# Side chains at a minibinder interface with GDSL esterase/lipase 7-like

The target is GDSL esterase/lipase 7-like from Durio zibethinus.

Target sequence: MMQAIYQLGARKFLVNNVSPLGCQPFNLNTKMHNTSCVEDVNQRIAFYNGLLPNLLTKLETSLKGSTFVLCDLYKVFEDVYTQPAAYGFTNVNGSCCIDEARNGTRGCARNVAPCADRTSHVFFDPFHPTESFHFIWMRRFLKDHSVCSPFTLFELMQL

Starting binder: MDYSIVALGMIIGIDEKGNIYIAGTLQNVDDPDDIFMFVFKRKPDGPAELVLIVAPSGKLSKKAERVIKEIEREAKKAKTIEELLRVFMEYY

Modelled complex:
């Protein structure tokens, strides 16, 4: 994928790591866990995320003239889970839309009514964040050096 | 609808003209093997256009082609990044 986008002319790349999928409603509903999230899934995710900095360094070397930024989406989710009310959330582990015909294991069909207040939920369905969460995510990628390195998205765009 | 976006924005590319390349993945909700990746290119003040499709089988099904063309038609109407994101979010 990145090689193909590079061939199209892109030279500045923002790559985000993998979110804590063990906290995703799909995994909470389908996997056994004795903690608030499915920790063995999150441990595998953390291992994969640990490999990304070196992988991106290799890509930056092989793709001449490229600049890579790594953004920590895992941290964005963790910060929200730690203080959900500070971000306006009352529900971090449930789906705003639950499709009973699909046993909550897929996205919602068009005719399924979502919850009344999407802005209070982290997740819209068993897999996907709400629009409210996306705005938090994007704002931090744009401006927050604790999330993105060596540059924020705003700084990357200005290079 | 038969397809859902299962990944969006894990990779964002930017070229020397300031065009933004947004990668995503679409999957048929009833056939997990009917899955493909796409890239939209958005000019700084312009509409987004589809510039890349990668399918594991080498080509799209007719249903997949119809869906991505519909998304492209809607993406061409988006004047802001926020409008473009809302186009994609209709396929959650």
């Amino acid at each position: 994928m990145m090689q193909a986008i590079y061939q199209l002319g892109a030279r500045k790349f923002l790559v985000n790591n993998v979110s804590p999928l063990g906290c995703q409603p799909f995994n909470l509903n389908t996997k056994m866990h004795n903690t608030s999230c499915v920790e063995d899934v999150n441990q595998r995710i953390a291992f994969y995320n640990g490999l990304l900095p070196n992988l991106l360094t290799k890509l930056e070397t092989s793709l001449k003239g490229s600049t890579f930024v790594l953004c920590d989406l895992y941290k964005v989710f963790e910060d929200v889970y730690t203080q959900p009310a500070a971000y306006g959330f009352t529900n971090v582990n449930g789906s705003c839309c639950i499709d009973e015909a699909r046993n909550g294991t897929r996205g919602c069909a068009r005719n399924v009514a979502p919850c009344a207040d999407r802005t209070s939920h982290v997740f819209f369905d068993p897999f996907h964040p709400t629009e409210s969460f996306h705005f938090i995510w994007m704002r931090r990628f744009l401006k927050d050096h604790s999330v993105c390195s060596p540059f924020t998205l705003f700084e990357l765009m200005q290079l | 609808m038969d397809y859902s976006i299962v990944a969006l924005g894990m990779i964002i590319g930017i070229d020397e003209k300031g065009n933004i390349y947004i990668a995503g993945t679409l999957q048929n909700v009833d056939d997990p093997d009917d899955i493909f990746m796409f890239v939209f290119k958005r000019k700084p003040d312009g509409p987004a256009e589809l510039v890349l499709i990668v399918a594991p089988s080498g080509k799209l099904s007719k249903k997949a082609e119809r869906v991505i063309k519909e998304i492209e038609r809607e993406a061409k109407k988006a004047k802001t990044i926020e409008e473009l994101l809302r186009v994609f979010m209709e396929y959650y």

Every structure and outcome here is computed, and none comes from a measurement.

## The second helix and nearby strands

Binder Met89, in the second helix, rests against target Glu131. Will serine in place of Met89 let the binder engage the target more strongly?

Prediction: No, less strongly. Serine finds no lasting partner, binder Arg86 loses its salt bridge to Glu131, and binder Tyr92 loses its hydrogen bond to target His134. Serine is probably too short to steady this end of the helix. The starting binder remains the template, the best design so far, from which the next mutant is made.

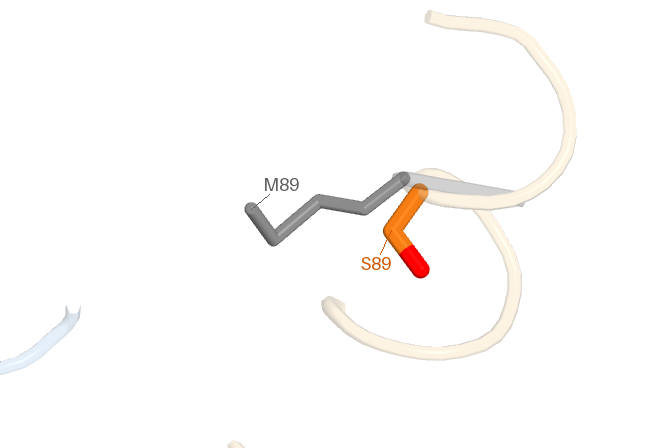
Serine in place of Met89, with the old binder overlaid on the new pose; the old side chain is gray, the new one orange, and target residues, otherwise blue, are too distant to appear. Each close-up shows one of several predicted models, with close polar atoms joined by dashes; the discussion ignores those that don't recur across predictions.

Binder Val6, in the first strand, has no regular target contact, while Leu52, in the fourth, grazes target Met1 and Ala4. True or false: isoleucine in place of Val6, with phenylalanine in place of Leu52, makes a weaker binder?

Prediction: False; binding barely shifts. Phe52 settles against Met1 and Ala4, and Ile6 brushes target His128. The added contact brings no evident benefit, so neither swap is kept.

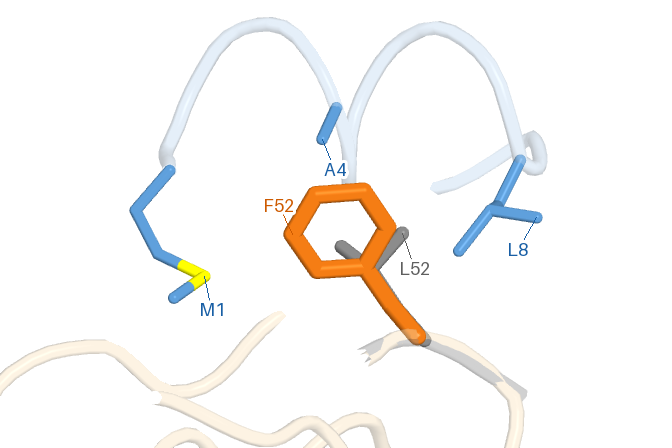
Phenylalanine in place of Leu52, with target Met1, Ala4 and Leu8.

Back in the second helix, binder Glu82 lies against target Phe135. Does aspartate in place of Glu82 reduce binding?

Prediction: No, binding holds. The shorter acid loses touch with Phe135, which suggests that this contact contributes little. The template keeps glutamate.

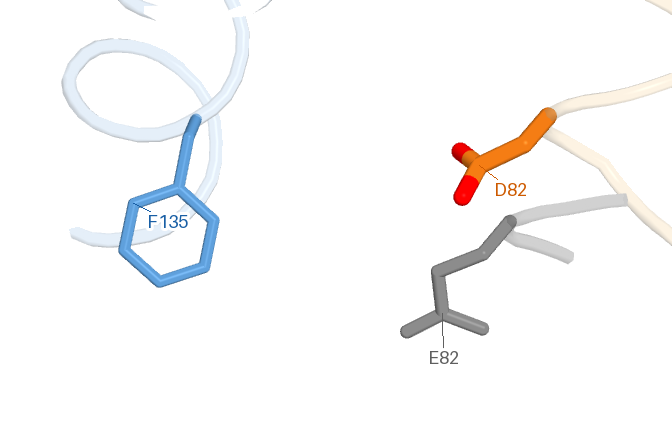
Aspartate in place of Glu82, with target Phe135.

## The strand pairing and the helix face

The binder's first strand pairs with a target strand through backbone hydrogen bonds. Within it, Gly13 only skims target Ile5, Ala10, Lys12 and Phe13. How does alanine in place of Gly13 change affinity?

Prediction: It probably raises it, by a large margin. Ala13 nestles against target Phe13, and the binder shifts position. Binder Tyr3 and Ser4 now engage target His128, and binder Leu8 reaches target Tyr48. In exchange, backbone hydrogen bonds from binder Ile5 to His128 and binder Met10 to target Asn16 disappear.

The methyl group plausibly fills a small gap beside the aromatic ring, and alanine also restricts a backbone that glycine leaves flexible. This mutant becomes the template.

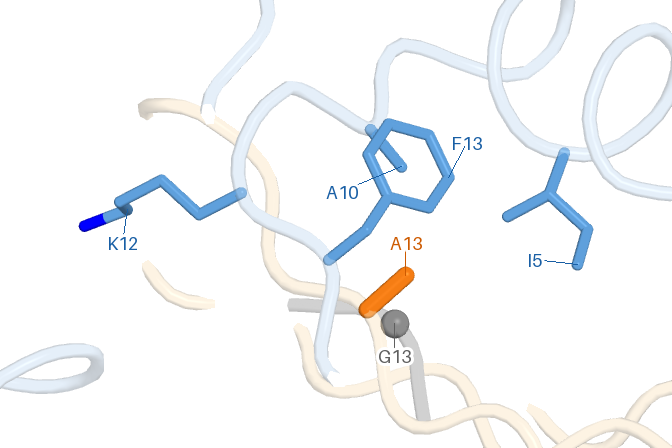
Alanine in place of Gly13, with target Ile5, Ala10, Lys12 and Phe13.

In this pose, Leu85 of the binder's second helix leans on target Met138. Does glutamate in place of Leu85 weaken binding?

Prediction: Yes, greatly. Glu85 makes no stable target contact, and the binder moves again, giving up the recently gained contacts of its Tyr3, Ser4 and Leu8. A likely reason is that methionine offers a carboxylate nothing to repay the cost of shedding water. Leucine stays.

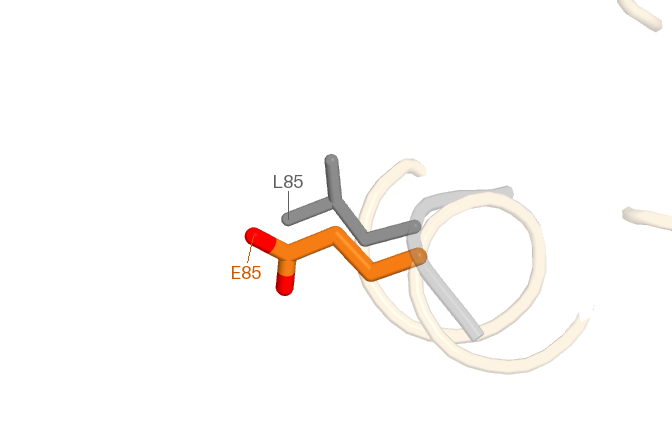
Glutamate in place of Leu85, with the old binder overlaid on the new pose and no target residue near enough to show.

Binder Met89 now sits against target His134, Trp137 and Met138, with a backbone hydrogen bond to His134. The binder's last residue, Tyr92, touches target Leu73 and Trp137 and hydrogen-bonds to Asn16. Any binding penalty from isoleucine in place of Met89 and phenylalanine in place of Tyr92?

Prediction: None, and no bonus either. Ile89 keeps all of methionine's partners, and Phe92 keeps the ring contacts. The tyrosine's hydrogen bond goes, while the backbone of binder Met10 picks up Asn16. Preserving hydrophobic bulk seems sufficient here. The template is unchanged.

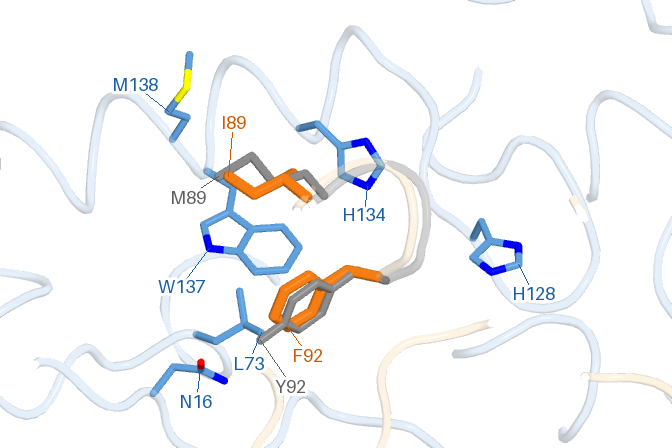
Isoleucine in place of Met89 and phenylalanine in place of Tyr92, with target residues including Asn16, Leu73, His134, Trp137 and Met138.

Earlier in the same helix, binder Ile81 meets target Met157. Will glutamine in place of Ile81, together with serine in place of Met89 at the His134, Trp137 and Met138 patch, let the binder engage the target more strongly?

Prediction: No, far less strongly. Gln81 loses Met157, and Ser89 holds on to His134 alone. Binder Glu82 and Arg86 also come away from Met138. The helix face probably needs larger nonpolar side chains, although the loss cannot be apportioned between the swaps. Both are dropped.

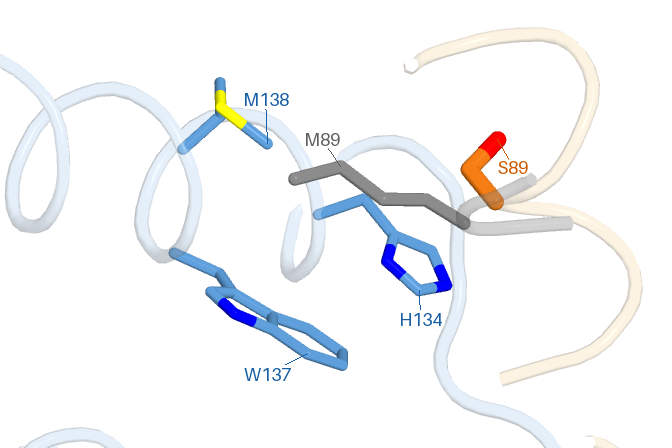
Serine in place of Met89, with target His134, Trp137 and Met138.

## The chain ends and the sheet

At the binder's amino terminus, Met1 lightly touches target Asp125 and His128, and Asp2 just reaches target Arg102. True or false: serine in place of Met1, with proline in place of Asp2, makes a weaker binder?

Prediction: False; binding hardly moves. Ser1 grazes His128, and Pro2 has no consistent partner. The original contacts were faint, so there was presumably little to lose. Neither swap is carried forward.

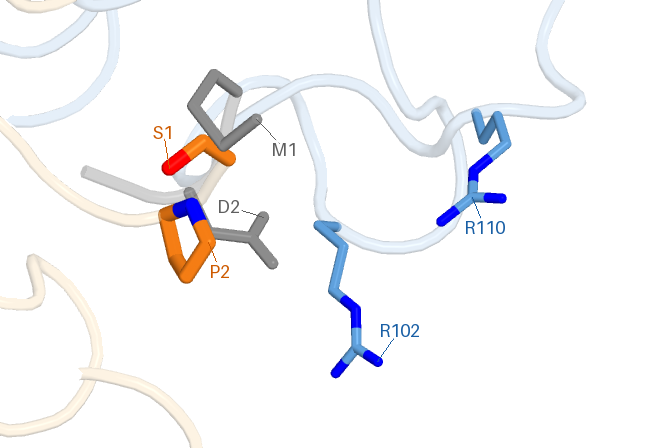
Serine in place of binder Met1 and proline in place of Asp2, with target Arg102 and Arg110.

In the first strand, binder Gly9 skims target Asn16, and Ala13 presses on target Phe13. Does alanine in place of Gly9, combined with glycine in place of Ala13, reduce binding?

Prediction: Yes, it reduces it. Ala9 finds no steady partner, and Gly13 makes only glancing contacts. The pose shifts, and binder Tyr3, Ser4 and Leu8 lose the contacts that arrived with Ala13. Given the earlier single swap, the missing methyl at position 13 is the likelier cause, though Ala9 may contribute. The template stands.

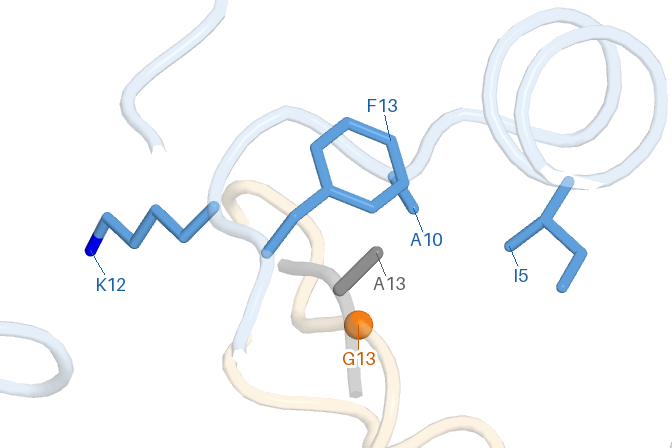
Glycine in place of Ala13, with target Ile5, Ala10, Lys12 and Phe13.

At the other terminus, binder Tyr92 still bonds to target Asn16 and rests on Leu73 and Trp137. How does tryptophan in place of Tyr92 change affinity?

Prediction: It probably leaves it unchanged. Trp92 lies against Asn16 and Trp137, without the hydrogen bond or the Leu73 contact. A larger ring appears to fit without adding anything, so tyrosine remains.

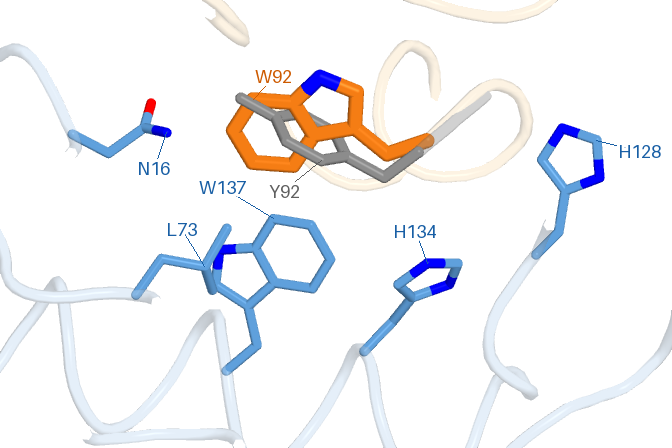
Tryptophan in place of Tyr92, with target Asn16, Leu73, His128, His134 and Trp137.

Binder Glu16, in the loop after the first strand, brushes target Gly9. Does asparagine in place of Glu16, along with phenylalanine in place of Tyr92 beside target Asn16, Leu73 and Trp137, weaken binding?

Prediction: No, binding looks unaffected. The new asparagine has no lasting target contact, and Phe92 retains only Trp137. Both the loop's charge and the tyrosine's hydroxyl seem dispensable. The template takes neither swap.

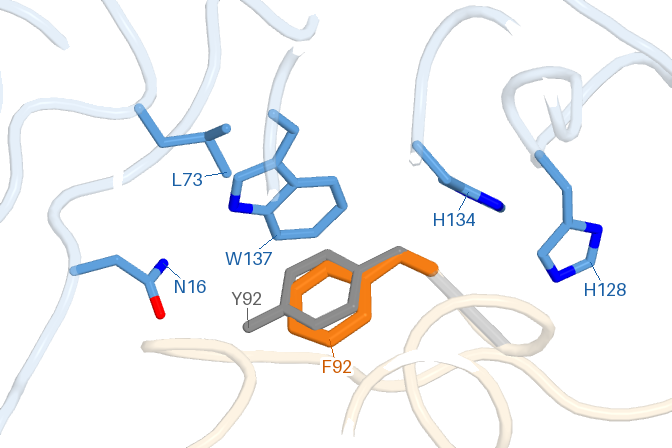
Phenylalanine in place of Tyr92, with target Asn16, Leu73, His128, His134 and Trp137.

Along the paired strand, binder Ala13 contacts target Phe13, and binder Asp15 contacts target Gly9. Any binding penalty from glutamate in place of Ala13 and serine in place of Asp15?

Prediction: Yes, a heavy one. Glu13 lies against target Ile5 and Phe13, while Ser15 only skims target Gly9 through Lys12. Binder Ile11 loses target Met1, and binder Ala23 loses target Met1 and Ile5. A long, charged side chain in this nonpolar spot may pry neighboring contacts apart, but Ser15 could share the blame. The mutant is set aside.

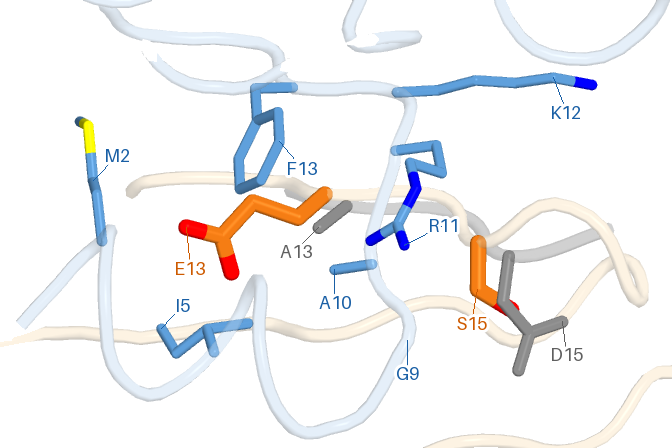
Glutamate in place of Ala13 and serine in place of Asp15, with target Met2, Ile5 and Gly9 through Phe13.

Binder Tyr3 makes a backbone hydrogen bond to target His128, and binder Gly9 is in faint contact with target Asn16. Will serine in place of Tyr3 and aspartate in place of Gly9 let the binder engage the target more strongly?

Prediction: Yes, more strongly. Ser3 merely grazes target Gly107, Asp125, Phe127 and His128, and Asp9 has no stable partner, so their own contacts do not explain the gain.

The surrounding rearrangement may be responsible. Binder Ile5 regains its backbone bond to His128, Val6 meets target Phe127, and Val29 settles on target Arg106, although other contacts lapse, including the salt bridge from binder Asp30 to target Arg102. Neither swap can be credited alone, and both enter the template.

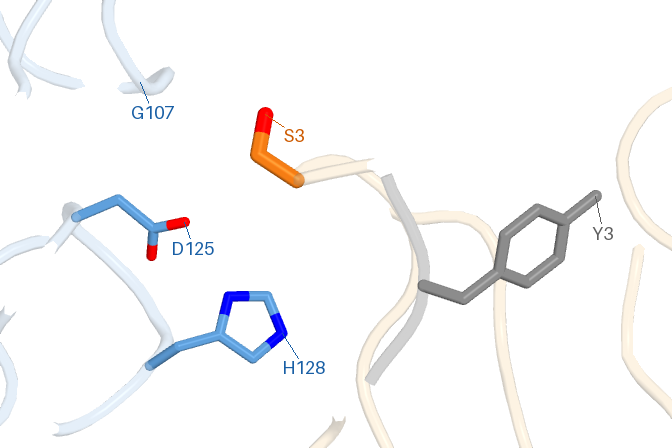
Serine in place of Tyr3, with the old binder overlaid on the new pose, beside target Gly107, Asp125 and His128.

In this template, binder Tyr92 rests only on target Trp137. True or false: phenylalanine in place of Tyr92 makes a weaker binder?

Prediction: False; binding stays about level. Phe92 keeps Trp137 and adds a backbone hydrogen bond to target His134. This single swap supports the inference that the hydroxyl matters little. It is not adopted.

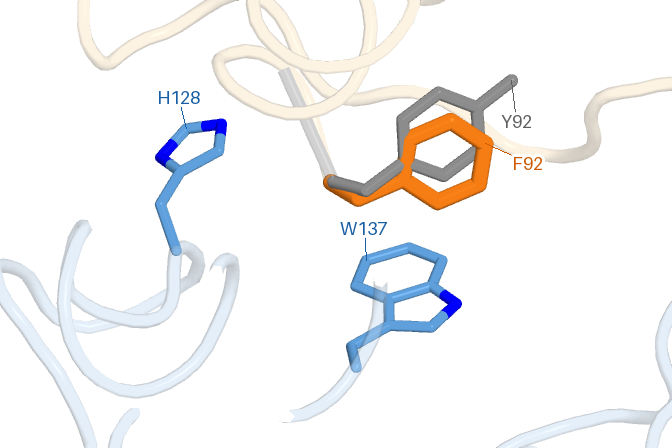
Phenylalanine in place of Tyr92, with target His128 and Trp137.

Binder Phe38, in the third strand, scarcely reaches target Met1. Does asparagine in place of Phe38 reduce binding?

Prediction: No, binding holds. Asn38 has no regular target contact, and the position is probably too peripheral to matter much at the interface. The template keeps phenylalanine.

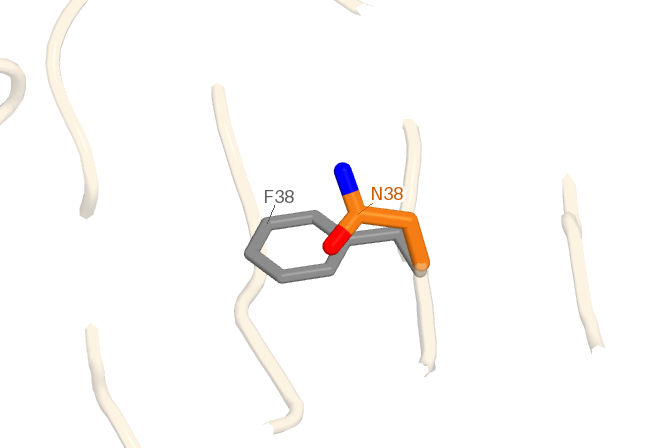
Asparagine in place of Phe38, with no target residue near enough to show.

## The whole interface

The best design overall has serine in place of Tyr3, aspartate in place of Gly9 and alanine in place of Gly13. It is predicted to bind far better than the starting binder, and its interface is modelled with confidence.

Final binder: MDSSIVALDMIIAIDEKGNIYIAGTLQNVDDPDDIFMFVFKRKPDGPAELVLIVAPSGKLSKKAERVIKEIEREAKKAKTIEELLRVFMEYY

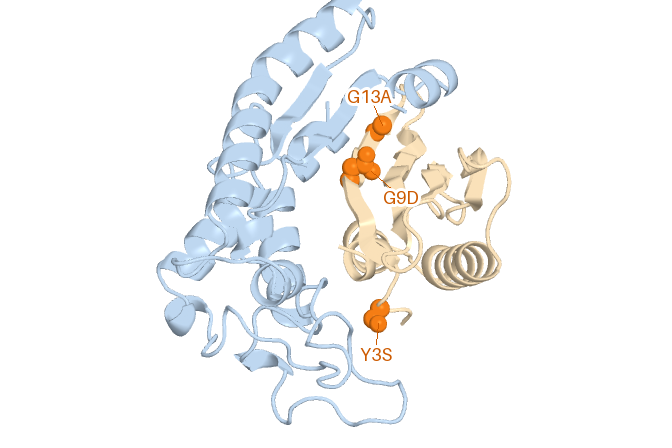
The final complex, with the target pale blue, the binder pale orange and the side chains that differ from the start as orange spheres.

What, then, does this target want? The predictions favor a strand paired with target Arg11 through Leu14, held by the backbones and hydrophobic side chains of binder Ile12 and Ile14. Between them, position 13 does best with a small nonpolar side chain, alanine, against target Phe13. Binder Ile11, Tyr21, Ala23, Met37 and Val39 cover the target's nonpolar amino-terminal stretch.

They also favor a hydrophobic helix face: binder Ile81 on target Met157, Leu85 on target Met138, and methionine or isoleucine at position 89 against target His134, Trp137 and Met138. At binder position 92, tyrosine, phenylalanine and tryptophan serve about equally beside Trp137. Binder Ser3 and Asp9 are favored as a pair, in a pose where other residues hold target Arg106, Phe127 and His128.

The predictions argue against glycine at position 13, glutamate at 85 and serine at 89. Glutamate at 13 and glutamine at 81 also look unfavorable, though each appears only alongside another swap.